Side-chain swaps in an antibody against a RelE/StbE toxin

The target is a bacterial RelE/StbE replicon stabilization toxin: MIYRIEFAKQAAKQLKALSSQEQQRIKSKIDALVSIPRPDGVVKLSGEEDLYRIRVGDYRIIYSIHDYQLLILVLKIGHRRDVYQ

The starting binder is an antibody Fv with a heavy chain (HC) and a light chain (LC): VH: DVQLQESGPSLVKPSQTLSLTCSVTGDDIGFHAYSWIRKFPGNRLEYMGYVAFSGGTFYNPSLKSRISITRDTSKNQYYLDLNSVTTEDTATYYCANFMLEYWGQGTLVTVSA VL: DIVLTQSPATLSVTPGNSVSLSCRASQSVRNALHWYQQKSHESPRLLIKFANQLESGIPSRFSGSGSGTDFTLSINSVETEDFGMYFCQQNRNLLFTFGGGTKLEIK

Structure prediction before any mutation:
Amino acid sequence: MIYRIEFAKQAAKQLKALSSQEQQRIKSKIDALVSIPRPDGVVKLSGEEDLYRIRVGDYRIIYSIHDYQLLILVLKIGHRRDVYQ
Amino acid sequence: DVQLQESGPSLVKPSQTLSLTCSVTGDDIGFHAYSWIRKFPGNRLEYMGYVAFSGGTFYNPSLKSRISITRDTSKNQYYLDLNSVTTEDTATYYCANFMLEYWGQGTLVTVSA
Amino acid sequence: DIVLTQSPATLSVTPGNSVSLSCRASQSVRNALHWYQQKSHESPRLLIKFANQLESGIPSRFSGSGSGTDFTLSINSVETEDFGMYFCQQNRNLLFTFGGGTKLEIK
């Protein structure tokens, strides 16, 4: 099944603040979620929100999967030291 | 209120490159994916490919090596280049969002000597 | 490639009557099958997404059914603005494909 990717305003701002090189690496990883929403190495975060985390180097990407709408909403993008604060 | 509009030449000579622009308003194309589709005489629709928000692309294998989809996020535009065209490439070309929910008006491109 | 076969190629109907249009896939597309209307000199208009979900702003006389390989678009009490071309489209995978279309015309 093919998913649509959307960005929350916070995640879009966080992505724009990164270097061009890191933006490209992160965008490519997020883009792969279109066809594989739960890739190898994904971590499901606790709770009922269907929240997931993937890694790109020292960065973490927090997203939600909405299987009924075939939608992935990217919620947070940040350095591993900062993303959980 | 996302709007897409195709622009480019209506006539292209065989062996040349067909080049089209899609101008997008109401979305930031750096955060969305967009598609090109064409409709041949006789009402046959063909999906050509897309550019992802990363700039990564997917192309219909039937167009392999002839097609290029690119973008300029500062202009909020994405582009179609189709190389080495023949009269069989005569079609109405549409731009659309990734899931084909919003379409441009379409532009007829005729390939003729 | 997933081939979509639409039938009939042309369907003549008197306004007020109901019709059904068929789309068959060469392999299962699950529910990833969508219906479009295209009138002369216009762009395609999404009617039904994911087999049976009516798009916002589309009249309730349109409905979709089916799953897997066999799909139907139904128009209850056809109106004069409904004449035109109808296409099915699948997005089960990244190579999206379209059916050959059904022309709905006045009888």

The site takes in the target's N-terminal residues M1, I2 and Y3, strand residues R4, I5, F7 and L70, and helical residues including A12, L15, K16, Q24, K27, I30, D31 and V34. Binder residues always carry HC or LC, and unmarked ones belong to the target. Numbering runs sequentially along each chain. All structures and binding effects described here are computed, and none has been measured. Each mutant is built on the running best and compared with it, beginning with the starting design.

What does HC A52G do in CDR-H2, where the alanine only grazes D31? Computed binding stays about level, and the starting design remains the running best. The glycine is just as marginal to D31, so the methyl group seems to contribute little.

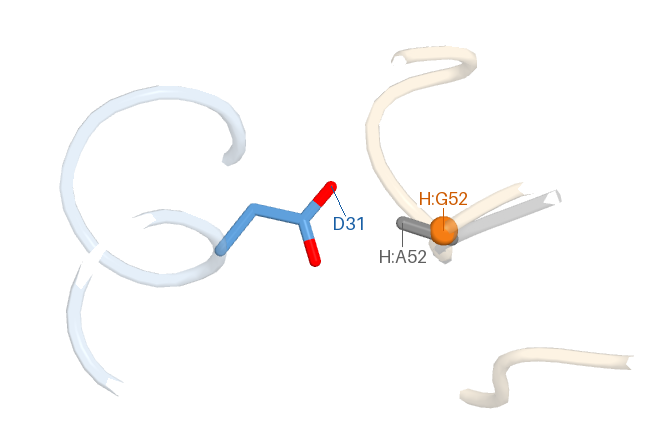
HC A52G is shown near D31, with the old side chain in gray, the new one in orange and target residues in blue. These views use one predicted model apiece and draw its polar contacts as dashes; the description keeps to bonds found in a majority of the models.

How does HC F53Y/F98I fare? HC F53 in CDR-H2 lies against F7, K27, I30 and D31, while HC F98 in CDR-H3 rests on I2 and V34. The pair is predicted to weaken binding greatly. The complex cannot be modelled reliably, so there are no new contacts to read. The added hydroxyl, the lost ring or both could be responsible.

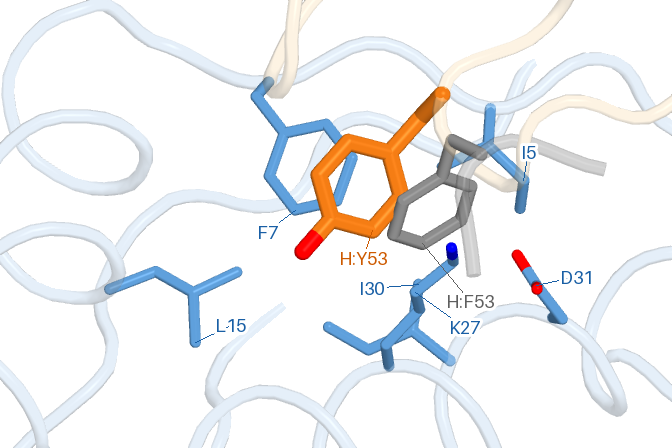
HC F53Y is shown with I5, F7, L15, K27, I30 and D31.

What happens with HC F98E, which puts an acid in place of the ring touching I2 and V34? The result is a large predicted loss, with no dependable placement of the binder. Burying a carboxylate against aliphatic side chains strips away its water and offers little in return, which probably makes it a poor match for this patch.

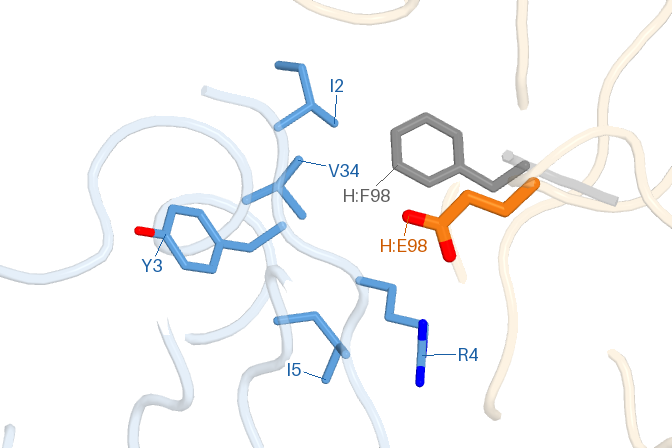
HC F98E is shown with I2, Y3, R4, I5 and V34.

What about LC R92Y in CDR-L3, where the arginine leans on M1? No real change in affinity is expected, and the swap is not kept. The tyrosine also lies against M1, and LC A32 now meets that methionine too. The arginine's charge appears dispensable, since a neutral ring serves about as well.

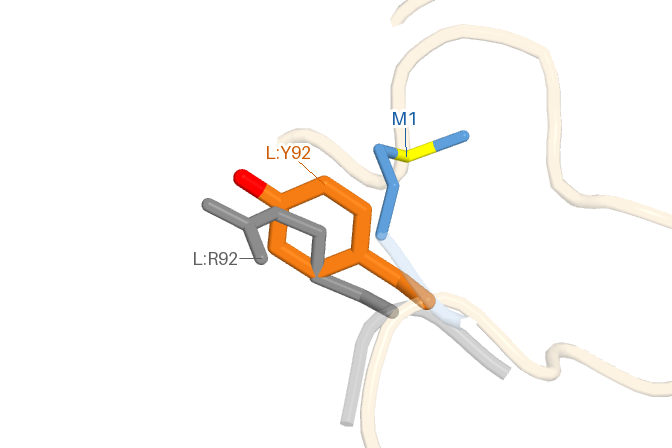
LC R92Y is shown beside M1.

How does HC F98L compare, with leucine replacing the phenylalanine over I2 and V34? Computed binding goes down sharply. Leucine only brushes those residues, and the neighboring HC M99 loses its contact with R4, although LC A32 picks up M1. Hydrophobicity alone seems insufficient here: the patch probably needs the reach and broad face of the ring.

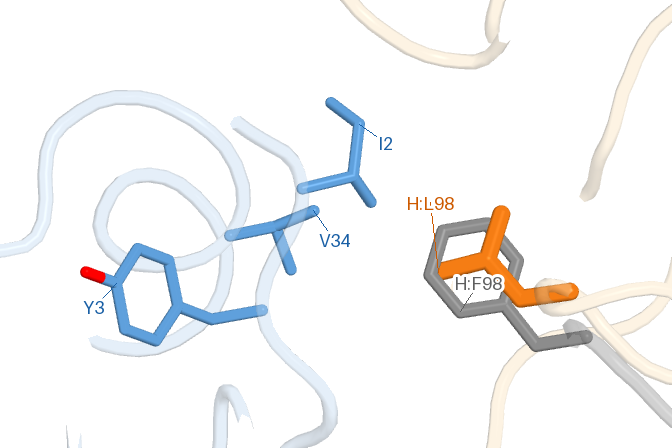
HC F98L is shown with I2, Y3 and V34.

What comes of HC F31W/F53Y? HC F31 in CDR-H1 sits among F7, A12, L15 and K16, and HC F53 touches F7, K27, I30 and D31. This mutant comes out far behind in the prediction. Both new rings keep the old partners, and the tyrosine adds I5 and a hydrogen bond to the D31 backbone, but the salt bridge from HC D28 to K16 disappears. The bulkier side chains may shift the loops enough to break it, though neither swap can be singled out.

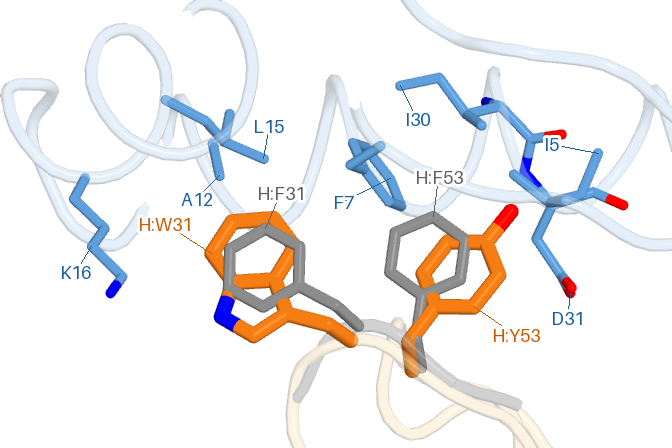
HC F53Y and HC F31W are shown with I5, F7, A12, L15, K16, I30 and D31.

Where does HC F31V/F98I lead, with branched side chains replacing the ring among F7, A12, L15 and K16 and the ring on I2 and V34? It is expected to reduce affinity severely, and the modelled binding arrangement is too uncertain to interpret. Shorter side chains could leave both hydrophobic patches underfilled. That fits the leucine result at HC 98, but leaves the valine's share unknown.

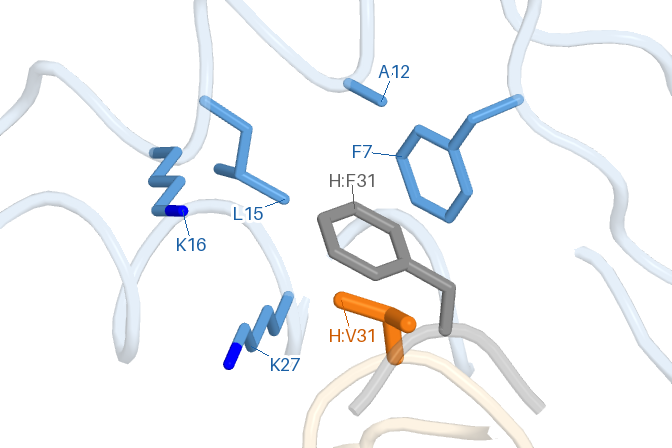
HC F31V is shown with F7, A12, L15, K16 and K27.

What is the effect of HC A52G/LC R92V, changing the alanine at the fringe of D31 and the arginine on M1? The prediction is essentially a tie, and neither swap is carried forward. Glycine still skims D31, and valine makes only glancing contact with M1 and I2. Close contact between LC 92 and M1 therefore seems to matter little.

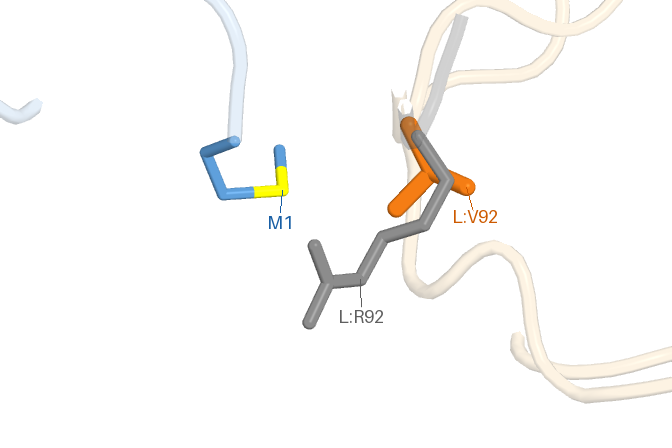
LC R92V is shown near M1.

And HC F31D/LC R92W, which alters the phenylalanine against F7, A12, L15 and K16 along with the arginine against M1? Computed binding goes down steeply, and no trustworthy complex emerges. Aspartate is the likelier culprit, since it brings a charge to a largely nonpolar pocket, and LC 92 has accepted other side chains. The tryptophan is not tested alone, however.

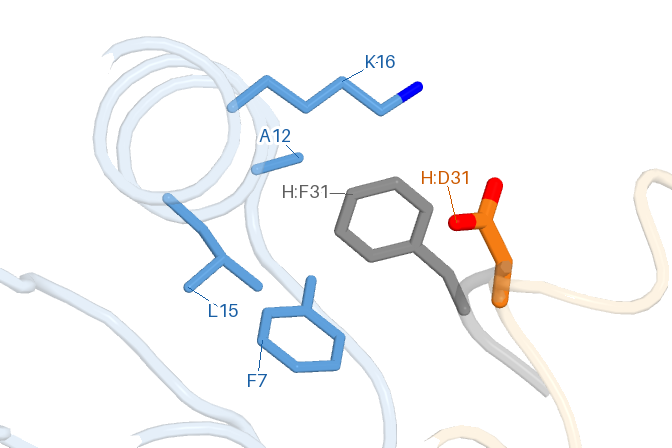
HC F31D is shown with F7, A12, L15 and K16.

What follows from HC S54G/LC N91D? HC S54 in CDR-H2 touches K27 and D31, hydrogen bonds to D31 and makes a backbone hydrogen bond with Q24, while LC N91 in CDR-L3 is at the margin of I2. The prediction is a large loss. Glycine makes backbone hydrogen bonds with Q24 and D31, and HC A52 settles against D31, but the serine's side-chain contacts are gone. The aspartate remains at the edge of I2. Either the missing hydroxyl or a new charge near a hydrophobic residue could account for the drop.

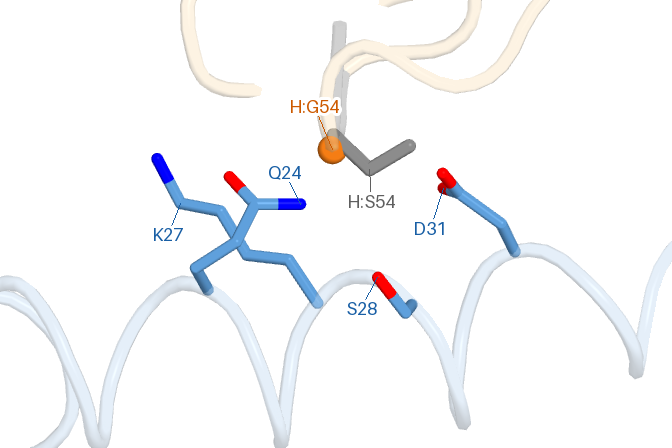
HC S54G is shown with Q24, K27, S28 and D31.

How does HC F98L/LC N93S turn out, replacing the ring on I2 and V34 and a CDR-L3 asparagine that just reaches I2? It is predicted to weaken binding substantially. Leucine has only slight contact with I2 and Y3, serine stays peripheral to I2, and LC F50 gains Q69. HC F98L alone gives a large predicted loss, so it is probably the main cause here too.

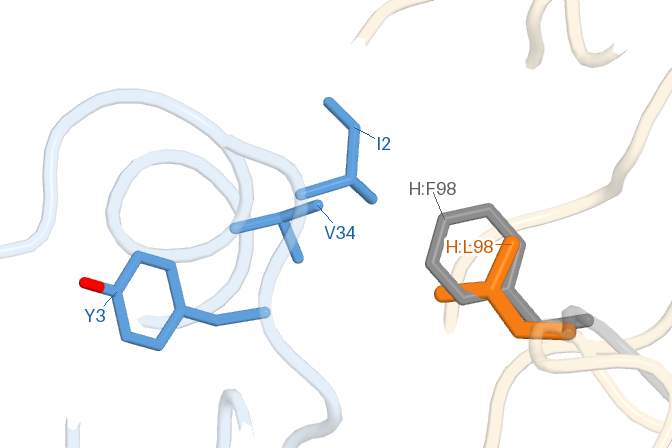
HC F98L is shown with I2, Y3 and V34.

What does HC E101D/LC A32V bring? HC E101 in CDR-H3 forms a salt bridge with R4, and LC A32 in CDR-L1 is only lightly in touch with M1. Computed binding goes up, and this mutant becomes the running best, with both swaps carried forward. The shorter acid keeps the bridge, while valine nestles against M1 and L70. Filling that hydrophobic gap is a plausible source of the gain, but the two swaps are never separated.

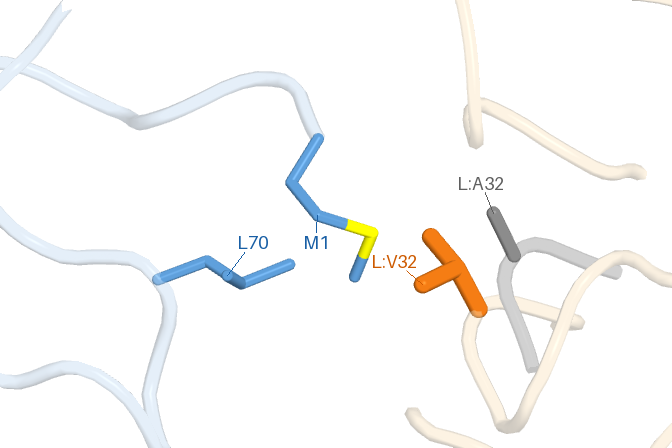
LC A32V is shown with M1 and L70.

What happens when LC L94N replaces the CDR-L3 leucine resting on I2? The mutant comes out behind the running best in the prediction and is set aside. Asparagine makes only faint contact with I2. A polar amide likely covers the isoleucine less well than leucine's hydrocarbon branch does.

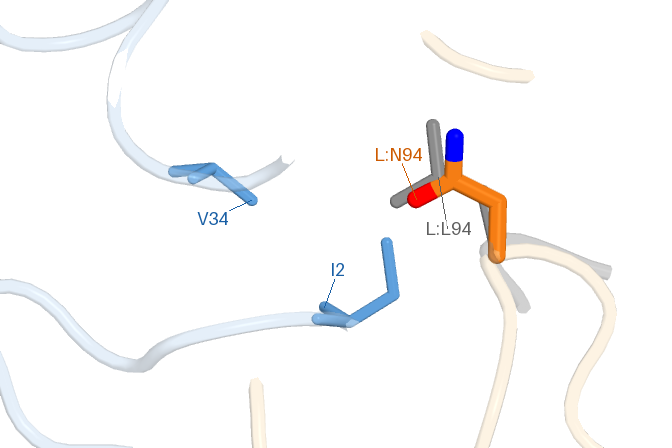
LC L94N is shown with I2 and V34.

How does HC S54R/LC R92K perform, changing the serine bonded to Q24 and D31 and the arginine on M1? Affinity is expected to be much reduced, and the binder's position can no longer be modelled with confidence. Arginine for serine may crowd the helix and bring positive charge close to K27. Lysine for arginine is the milder change, though this pairing cannot prove it harmless.

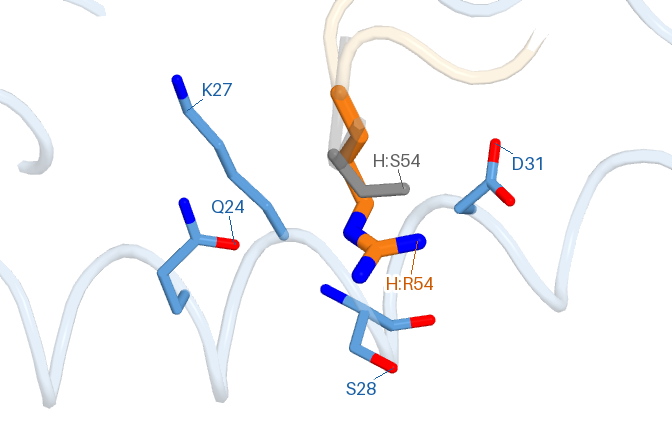
HC S54R is shown with Q24, K27, S28 and D31.

What about HC F53L, where the phenylalanine in the running best touches I5, F7, K27, I30 and D31? The swap is predicted to strengthen binding and joins the running best. Leucine gives up I30, keeps the other partners and adds a backbone hydrogen bond with D31. HC S54 trades its packing against D31 for contact with S28 and gains its own backbone hydrogen bond with D31, while LC F50 reaches Q69. A smaller nonpolar side chain may let CDR-H2 sit more snugly on the helix. That would also fit the large predicted losses with the bulkier tyrosine, although those mutants carry other swaps.

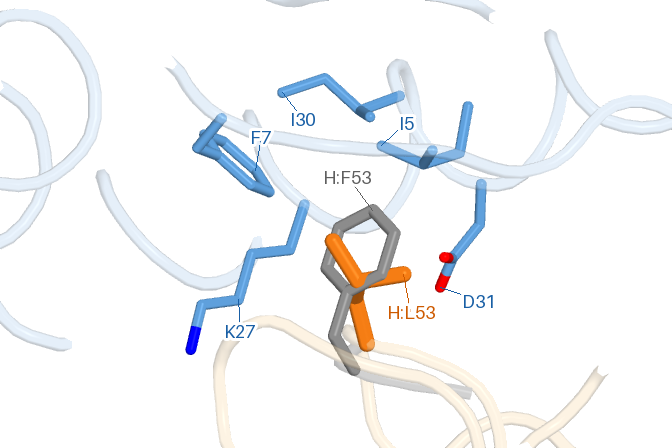
HC F53L is shown with I5, F7, K27, I30 and D31.

The best design overall carries HC F53L/E101D and LC A32V. It has a confidently modelled interface and comes out far ahead of the start in the prediction: VH: DVQLQESGPSLVKPSQTLSLTCSVTGDDIGFHAYSWIRKFPGNRLEYMGYVALSGGTFYNPSLKSRISITRDTSKNQYYLDLNSVTTEDTATYYCANFMLDYWGQGTLVTVSA VL: DIVLTQSPATLSVTPGNSVSLSCRASQSVRNVLHWYQQKSHESPRLLIKFANQLESGIPSRFSGSGSGTDFTLSINSVETEDFGMYFCQQNRNLLFTFGGGTKLEIK

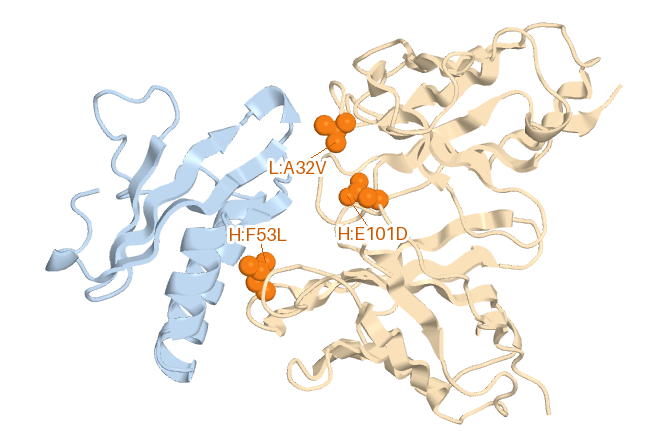
The whole final complex is shown with the target in pale blue, the binder in pale orange and the side chains that differ from the start as orange spheres.

So what does this target want from a binder? The predictions favor nonpolar cover for its N-terminal residues and their neighbors: phenylalanine at HC 98 over I2 and V34, leucine at LC 94 beside I2, and valine at LC 32 against M1 and L70. HC M99 and LC F50 extend that surface but are never varied. Along the helices, the predictions favor leucine at HC 53, a small hydrogen-bonding serine at HC 54, and phenylalanine at HC 31 among F7, A12, L15 and K16. The evidence for HC 31, HC 54 and LC 32 comes only from paired swaps.

Among the charged positions, HC D28 pairs with K16 in the final model. Aspartate at HC 101 accompanies a predicted gain, but its bridge to R4 is not among the final contacts, so its role is uncertain. HC 52 tolerates glycine, and LC 92 tolerates tyrosine or valine. The predictions argue against shrinking or charging HC 98 and making LC 94 polar, and more tentatively against enlarging HC 53 or replacing HC F31 or HC S54.